Mutations in a minibinder directed at a Vibrionaceae anti-sigma factor antagonist

A phenylalanine on a loop was the most distinctive residue of the binding site on the target, an anti-sigma factor antagonist from Vibrionaceae. Beyond it lay a mostly helical surface of small, hydrophobic and polar residues, ending in a patch of arginine and lysines. All structures and binding effects described here came from computation rather than measurement.

Target sequence: MSVTAEIDNNQRRVVISVEGAFGFNLVHEFRQSYCEQKGYRFVVDFRKVDYIDSAGLGMLLNMHKYLNQKDGEIVITNSMPQVKKILLISRFDKKFSIE

Starting minibinder, 92 residues: MENYSAEELKKLFIAMLENQIFFLEYILEIIEEEGEEEEEEEEEEYNMLIPFPKKRKEGGKPSFVLEEKKFKTAKEALEAIKKALKKIEEFQ

Co-folded model of the target and the binder:
């Protein structure tokens, strides 16, 4: 699976691990990784993501809107340099914590 | 793409276009918040992969084509993506 979620109900925390190109092919899998866990803390682990496009960026914004969490509460972590550059140039640091 | 029916591809491409709209609307918010007008650049700054319904002969099966389109501003890209979404939604 290109998207997996590790749910810790005791800590109310979900770690979403993504592999490969983050774009429209993953829209369903990504939605399923968070849609039932409103109120949880989310970490999106991008260590195995080698490409992101405008649809992928939109998927992150859709997640933020759906979960209705405060700016910076959703963490995107372990991005490769080229992906992190895209996130920062697009000012995703205003909506997400980018580590 | 393999194993998708035409109806499944239509739903996938609608989701793709909707997510592109989320992105472009966010970019336009950032530009407005920073008090700048988006200037047209010498090169196109937005490369968008856009699905379109493929024209077909009478009796042919529905299909789609993905085209890369380049835009100089987020506003132009957003307008084009919204038009593409309308076309896909109206496609039988």
């Amino acid at each position: 699976m290109s998207v997996t979620a590790e749910i810790d109900n005791n800590q109310r925390r979900v770690v979403i691990s993504v592999e490969g190109a983050f774009g429209f092919n993953l829209v369903h899998e990504f939605r399923q990784s968070y849609c039932e866990q409103k109120g949880y803390r989310f970490v999106v682990d991008f260590r195995k993501v080698d490409y992101i496009d405008s649809a992928g960026l939109g998927m992150l914004l859709n997640m933020h809107k759906y979960l209705n969490q405060k700016d910076g509460e959703i963490v995107i972590t372990n991005s490769m340099p080229q992906v992190k550059k895209i996130l920062l140039i697009s000012r995703f640091d205003k909506k997400f914590s980018i580590e | 793409m393999e194993n998708y029916s035409a109806e499944e591809l239509k739903k996938l491409f609608i989701a793709m276009l909707e997510n592109q709209i989320f992105f472009l609307e966010y970019i336009l918010e950032i530009i407005e918040e920073e008090g700048e007008e988006e200037e047209e650049e010498e090169e196109e700054e937005y490369n968008m992969l856009i699905p379109f319904p493929k024209k077909r002969k009478e009796g042919g099966k529905p299909s789609f084509v993905l085209e890369e389109k380049k835009f100089k501003t987020a506003k132009e890209a957003l307008e084009a993506i919204k038009k593409a979404l309308k076309k896909i939604e109206e496609f039988q």

The starting binder met the target mainly through its first helix. Binder Leu12, Phe13 and Met16, with Leu66 from the second strand, gathered around target Phe24. Binder Asn19, Gln20, Phe22, Phe23 and Tyr26 covered the middle of the site, while Ile30, Glu33 and Glu34 faced the basic patch. Each variant was made by mutating the running best binder, initially this design, and was compared with it.

The variant combining leucine 12 to proline, isoleucine 30 to arginine and glutamate 34 to aspartate showed greatly reduced predicted binding. Binder Leu12 had touched target Phe24, Ile30 had rested against target Arg91 and Lys94, and Glu34 had formed a salt bridge with that arginine. No reliable complex was obtained. Proline may have disturbed the helix, and arginine may have been repelled by the basic patch.

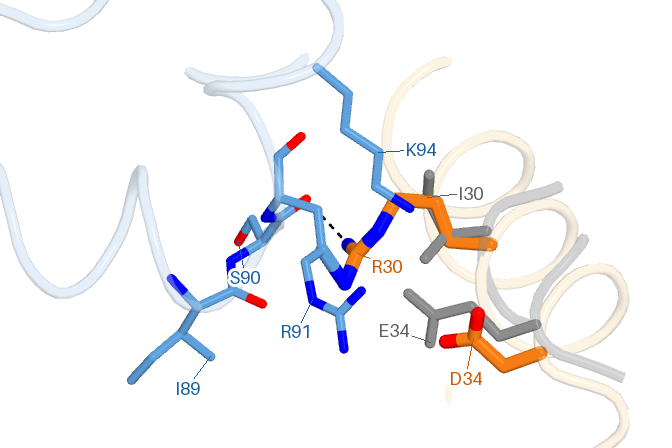
Isoleucine 30 to arginine and glutamate 34 to aspartate, with old side chains in gray, new ones in orange and target Ile89, Ser90, Arg91 and Lys94 in blue. The close-ups each come from a single predicted structure, whose polar contacts are dashed; the text counts only contacts that most of the models share.

With glutamate 2 changed to phenylalanine, asparagine 19 to glycine and tyrosine 26 to glutamine, predicted binding was far worse, and the binder's placement was uncertain. Binder Glu2 had made no steady contact, but Asn19 had covered target Ala55, Gly58 and Met59. Binder Tyr26 had lain among target Leu61, Arg91, Phe92 and Lys95, hydrogen bonding to the Arg91 backbone. Loss of that ring and a flexible glycine in mid-helix were both plausible causes.

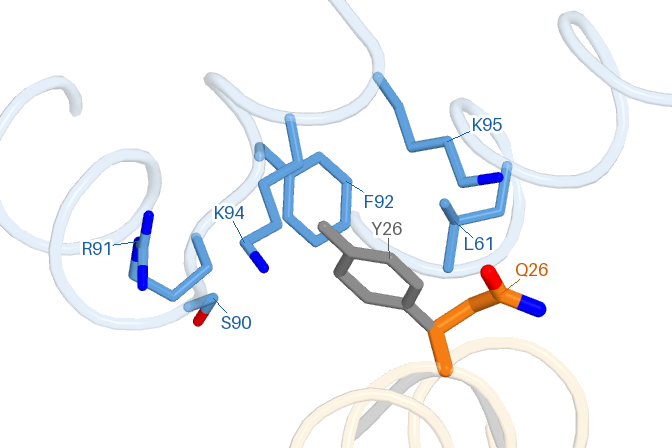
Tyrosine 26 to glutamine, overlaid on the earlier pose, near target Leu61, Arg91, Phe92 and Lys95.

Mutating phenylalanine 23 to threonine, tyrosine 26 to methionine and glutamate 34 to tryptophan was predicted to weaken recognition sharply. Binder Phe23 had contacted target Ser54, Leu57 and Phe92. Removing it along with the neighbouring tyrosine and a salt bridge probably stripped the helix of much of its support, although no dependable model was available to confirm this.

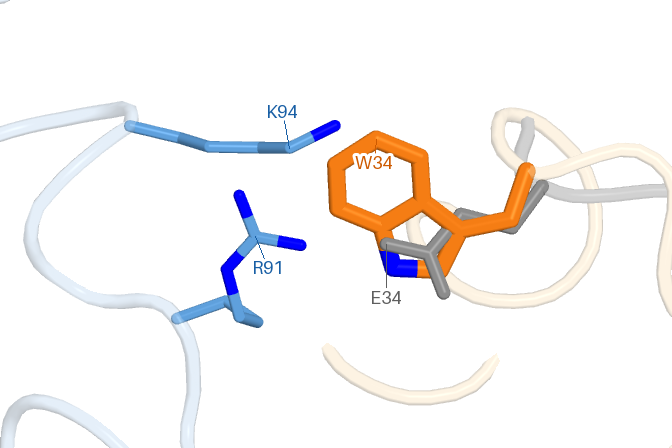
Glutamate 34 to tryptophan, overlaid on the earlier pose, beside target Arg91 and Lys94.

Together, phenylalanine 23 to tyrosine, glutamate 44 to isoleucine and leucine 49 to asparagine made the design bind better in the prediction, and this variant became the running best. Binder Tyr23 kept the ring's contacts with target Ser54, Leu57 and Phe92, and added a hydroxyl that may have suited this partly polar surface. Binder positions 44, in a loop, and 49, in the first strand, had no steady contact before or after. The contacts did not establish which mutation helped.

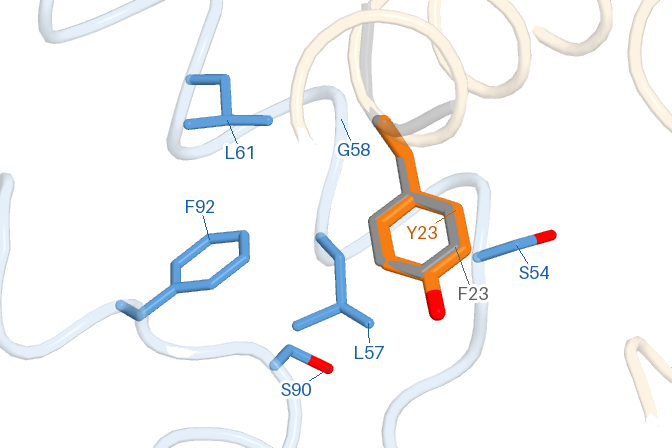
Phenylalanine 23 to tyrosine among target Ser54, Leu57, Ser90 and Phe92.

The variant carrying phenylalanine 22 to histidine and tyrosine 23 to threonine showed much weaker computed binding and could not be placed reliably. Binder Phe22 had leaned on target Asn62 and Lys65. At binder position 23, the short, branched threonine was unlikely to reach target Leu57 and Phe92 as the ring had.

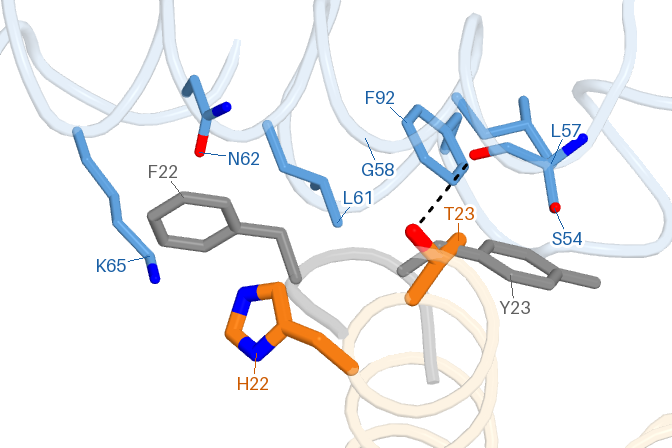
Tyrosine 23 to threonine and phenylalanine 22 to histidine, with target Ser54, Leu57, Asn62, Lys65 and Phe92.

After mutation of glutamine 20 to valine, tyrosine 26 to glutamine and isoleucine 30 to valine, modelled binding was far worse, with no trustworthy arrangement of the chains. In the running best, binder Gln20 touched target Ser54 and Ala55 and hydrogen bonded to the serine. A valine side chain could not make that bond, which may have compounded the loss of the binder's Tyr26 ring.

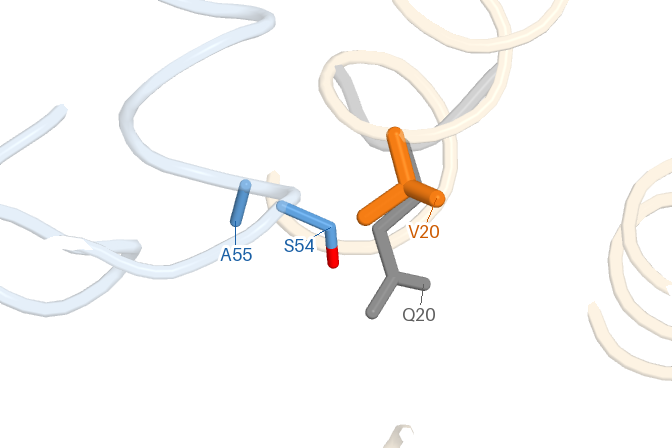
Glutamine 20 to valine, superimposed on the earlier pose, next to target Ser54 and Ala55.

On changing tyrosine 26 to glutamate and methionine 48 to serine, recognition was expected to deteriorate greatly. The new contacts could not be assigned. Despite the basic target residues nearby, glutamate was probably a poor substitute for a ring lying against target Leu61 and Phe92. Serine also shortened a binder strand residue that had reached target Ser54.

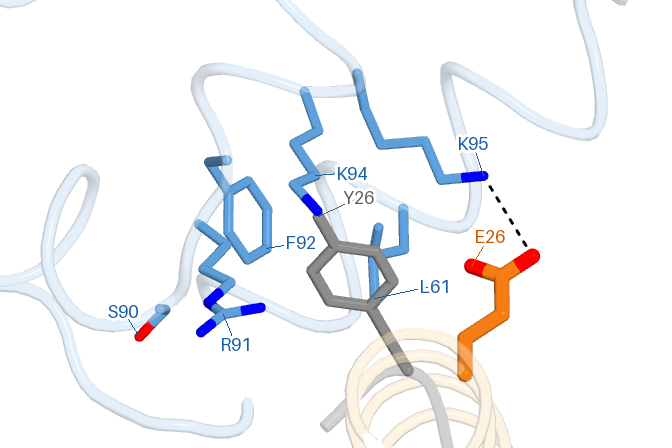
Tyrosine 26 to glutamate amid target Leu61, Arg91, Phe92, Lys94 and Lys95.

Asparagine 19 to threonine, phenylalanine 22 to tyrosine and methionine 48 to threonine jointly made predicted binding much poorer. The original residues had met the target around Gly58, Asn62 and Ser54, respectively. Threonine's low preference for helices may have mattered at binder position 19, but without a credible complex the cause remained open.

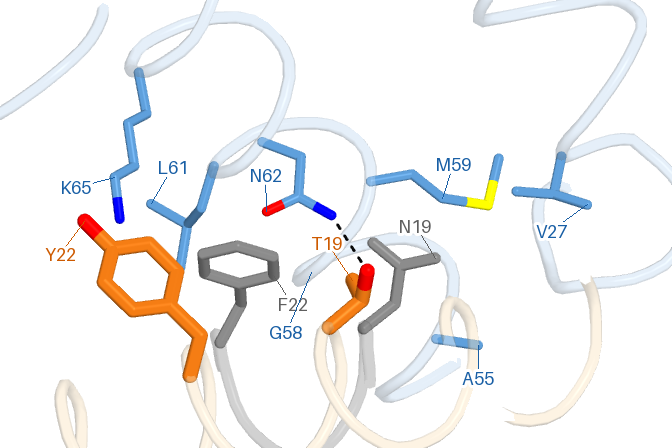
Asparagine 19 to threonine and phenylalanine 22 to tyrosine, facing target Ala55, Gly58, Met59, Asn62 and Lys65.

The variant with tyrosine 23 to methionine and glutamate 34 to tryptophan showed a large fall in predicted binding and had no well-defined position on the target. In the running best, binder Glu34 formed salt bridges with target Arg91 and Lys94. Tryptophan offered no matching charge, and flexible methionine may have filled the site of binder Tyr23 less well than a flat ring.

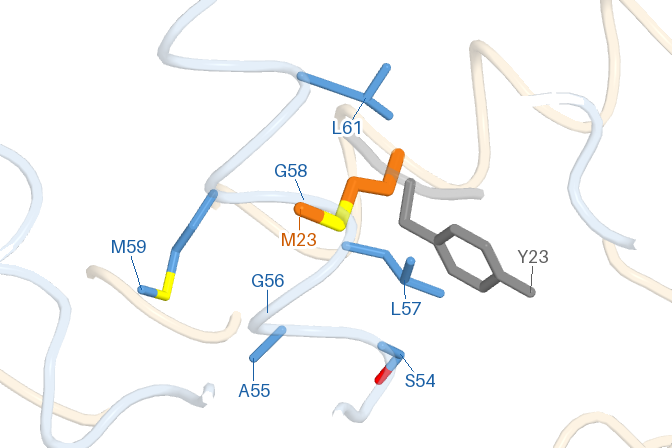
Tyrosine 23 to methionine, overlaid on the earlier pose, with target Ser54, Leu57, Gly58 and Leu61.

With asparagine 19 changed to leucine and tyrosine 26 to isoleucine, computed binding was worse. Binder Leu19 touched target Phe24 and Met59 but left Ala55 and Gly58, while binder Ile26 retained only target Leu61 and lost the backbone hydrogen bond. Binder Ala15 replaced Phe13 against target Phe24, and binder Phe22 and Tyr23 reached target Leu61, apparently without making up the difference.

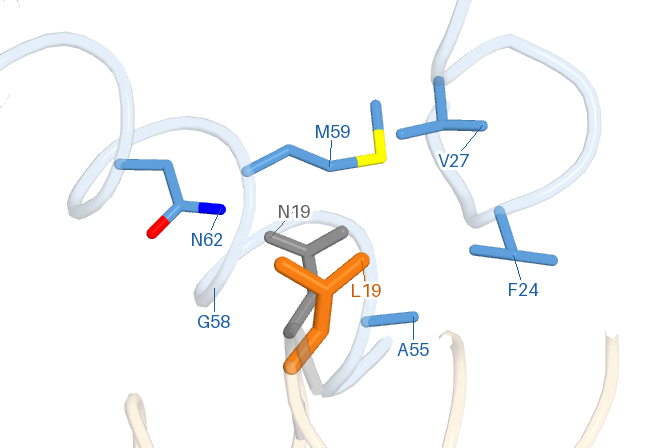
Asparagine 19 to leucine near target Phe24, Ala55, Gly58 and Met59.

Mutating asparagine 19 to leucine, tyrosine 26 to methionine and glutamate 33 to tyrosine was predicted to impair recognition severely, and the bound geometry was unresolved. Positions 19 and 26 of the binder again lost their hydrogen-bonding side chains. Removing the salt bridge from binder Glu33 to target Lys94 may have added to the cost.

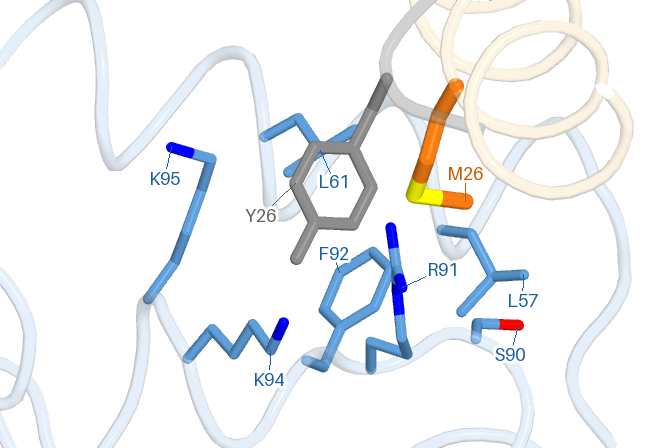
Tyrosine 26 to methionine beside target Leu61, Arg91, Phe92 and Lys95.

Tyrosine 23 to histidine with glutamate 33 to tyrosine made the design bind worse in the model. Binder His23 hydrogen bonded to target Ser54 and still touched Leu57, but no longer reached Phe92. Binder Tyr33 found no steady partner in place of target Lys94. The bond from binder Gln20 to target Ser54 and the contact of binder Ile27 with target Ser90 also disappeared, so the new hydrogen bond seemed a poor exchange.

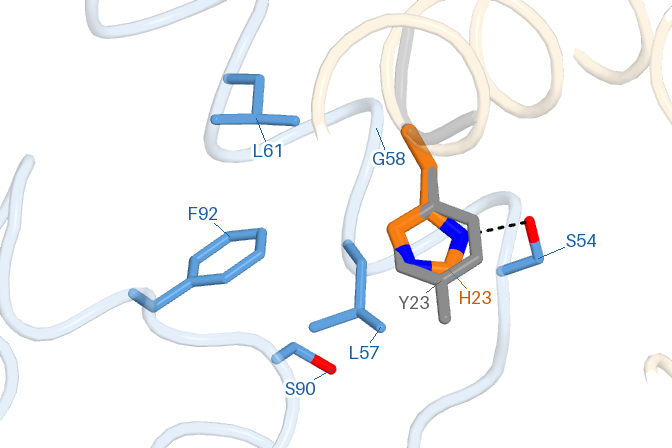
Tyrosine 23 to histidine with target Ser54, Leu57, Ser90 and Phe92.

The variant combining methionine 16 to leucine, phenylalanine 22 to tryptophan and methionine 48 to glutamine showed far lower predicted binding. The replaced residues had touched target Phe24, Asn62 and Lys65, and Ser54, in that order. Tryptophan may have been too bulky, but no reliable structure emerged to separate the effects.

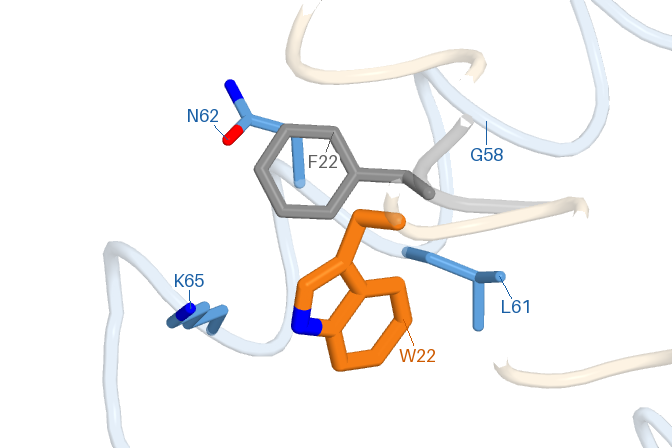
Phenylalanine 22 to tryptophan near target Gly58, Leu61, Asn62 and Lys65.

With phenylalanine 22 changed to methionine and isoleucine 30 to valine, predicted binding was better, and both mutations entered the running best. Binder Met22 kept its contact with target Asn62 and exchanged Lys65 for Leu61, suggesting that a flexible chain reached this hydrophobic surface more readily. Binder Val30, though smaller than isoleucine, still lay against target Arg91 and Lys94. Neither mutation was tested alone.

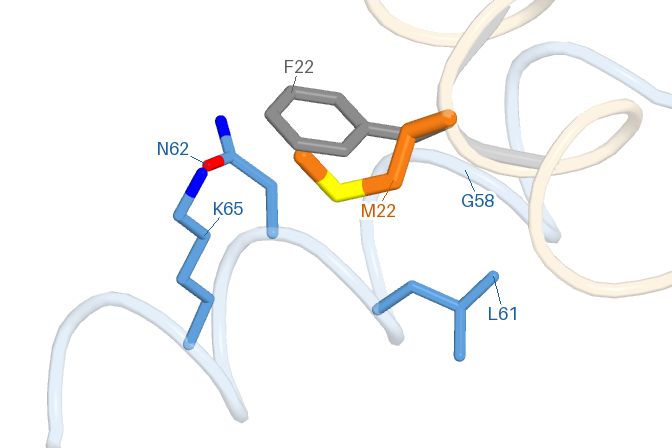
Phenylalanine 22 to methionine near target Gly58, Leu61, Asn62 and Lys65.

On changing methionine 16 to alanine, asparagine 19 to tyrosine and lysine 70 to threonine, recognition was expected to deteriorate. Binder Tyr19 gave up the asparagine's hydrogen bond to the target Met59 backbone, but added contacts with target Val27 and Asn62 and hydrogen bonds to target Arg31 and Asn62. Binder position 70 had no steady contact in either form. Binder Ala16 still touched target Phe24, but its much smaller surface may have outweighed the tyrosine's additions.

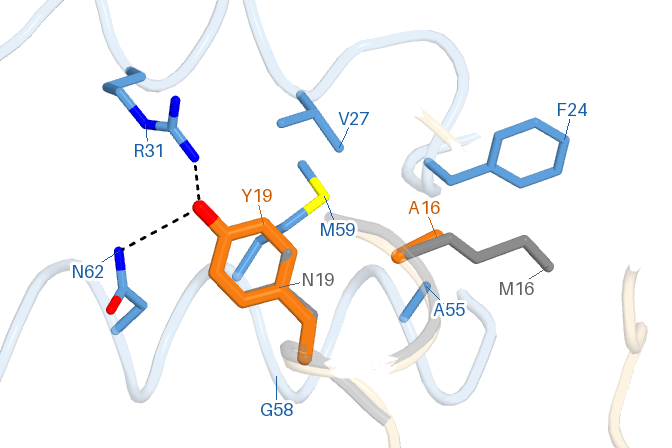
Asparagine 19 to tyrosine and methionine 16 to alanine, with target Phe24, Val27, Arg31, Met59 and Asn62.

Methionine 22 to leucine, tyrosine 26 to glutamine and glutamate 33 to tryptophan together weakened computed binding. Binder Leu22 kept the methionine's partners, and Trp33 touched target Lys94 without a salt bridge. Binder Gln26 contacted target Leu61 and hydrogen bonded to target Lys95 and the backbone of Ser90 and Arg91. However, neither it nor binder Tyr23 reached target Phe92, and binder Val30 lost target Lys94. Extra hydrogen bonds apparently did not replace aromatic packing and charge pairing.

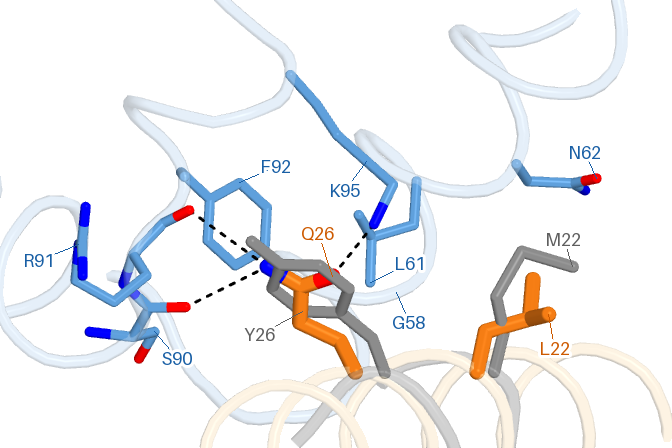
Tyrosine 26 to glutamine and methionine 22 to leucine, with target Leu61, Asn62, Ser90, Arg91, Phe92 and Lys95.

The variant carrying asparagine 19 to tyrosine, glutamate 41 to methionine and asparagine 47 to valine showed improved predicted binding and became the running best. Binder Tyr19 still covered target Ala55, Gly58 and Met59 and extended to Phe24, Val27 and Asn62, the small alanine and glycine presumably leaving room for its ring. Binder Val47 made a new backbone hydrogen bond to target Ser54, whereas Met41, in the second helix, only grazed target Ile89 and Arg91.

Elsewhere, binder Ile44 reached target Ile89, and binder Ala15 met target Phe24 as binder Phe13 and Leu66 left it. The hydrogen bonds from binder positions 19 and 20 to target Met59 and Ser54 were lost. The gain could not be assigned to any single mutation.

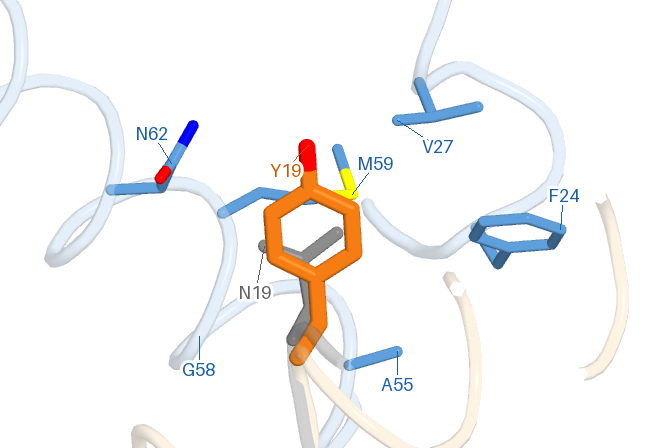
Asparagine 19 to tyrosine among target Phe24, Val27, Ala55, Gly58, Met59 and Asn62.

After mutation of phenylalanine 13 to leucine and methionine 16 to alanine, modelled binding was worse. Target Phe24 remained against binder position 16 and gained binder Met1, Leu13 and Leu66, but lost Ala15 and Tyr19. Binder Leu12 also reached target Val27. This rearrangement seemed not to compensate for the missing methionine side chain.

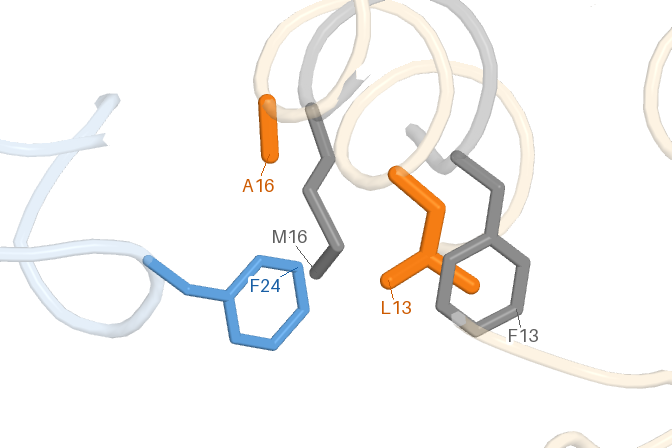
Methionine 16 to alanine and phenylalanine 13 to leucine around target Phe24.

Mutating methionine 1 to asparagine, methionine 16 to alanine and isoleucine 31 to leucine was predicted to weaken recognition. Binder positions 1 and 31 had no steady contact before or after, which pointed to Ala16, although it still touched target Phe24. Binder Ala15 and Tyr19 again left that ring, and Val47 lost its bond to target Ser54. New contacts of binder Leu12 with target Val27 and binder Phe13 with target Phe24, plus a hydrogen bond from binder Tyr19 to target Asn62, appeared insufficient.

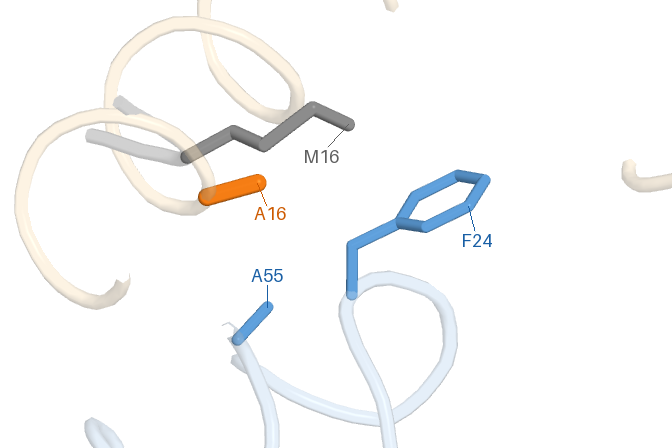
Methionine 16 to alanine beside target Phe24 and Ala55.

The best design overall carried Tyr19, Met22, Tyr23, Val30, Met41, Ile44, Val47 and Asn49 in place of the starting residues. It was predicted to bind far better than the starting design, and its interface was modelled with confidence.

Final sequence: MENYSAEELKKLFIAMLEYQIMYLEYILEVIEEEGEEEEEMEEIEYVMNIPFPKKRKEGGKPSFVLEEKKFKTAKEALEAIKKALKKIEEFQ

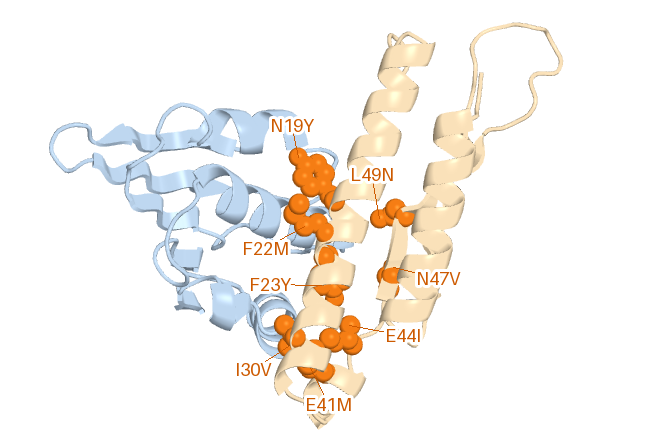
The final complex, with the target in pale blue, the binder in pale orange and side chains that differ from the start as orange spheres.

Overall, the predictions favored a binder helix with tyrosines at positions 19, 23 and 26. Binder Tyr19 spread across target Ala55 and Gly58 to Phe24. Binder Tyr23 lay against target Leu57 and Phe92 and, in the final model, hydrogen bonded to target Ser90. Binder Tyr26 combined packing against target Leu61 and Phe92 with a bond to the Arg91 backbone. Around these rings, the favored binder had a long hydrophobic methionine at 16 for target Phe24, a flexible one at 22 for target Leu61, a compact aliphatic residue at 30, and glutamates at 33 and 34 for target Lys94 and Arg91. Binder Gln20, Met48 and the Val47 backbone held target Ser54.

The predictions disfavored variants that replaced binder Tyr26, put a smaller or non-aromatic residue at 23, shortened Met16 to alanine, removed the acidic charges, made position 48 polar, or introduced proline or glycine into the helix. Because every variant combined mutations, these preferences remained inferences, best supported where a pattern recurred, as at binder positions 16, 23 and 26.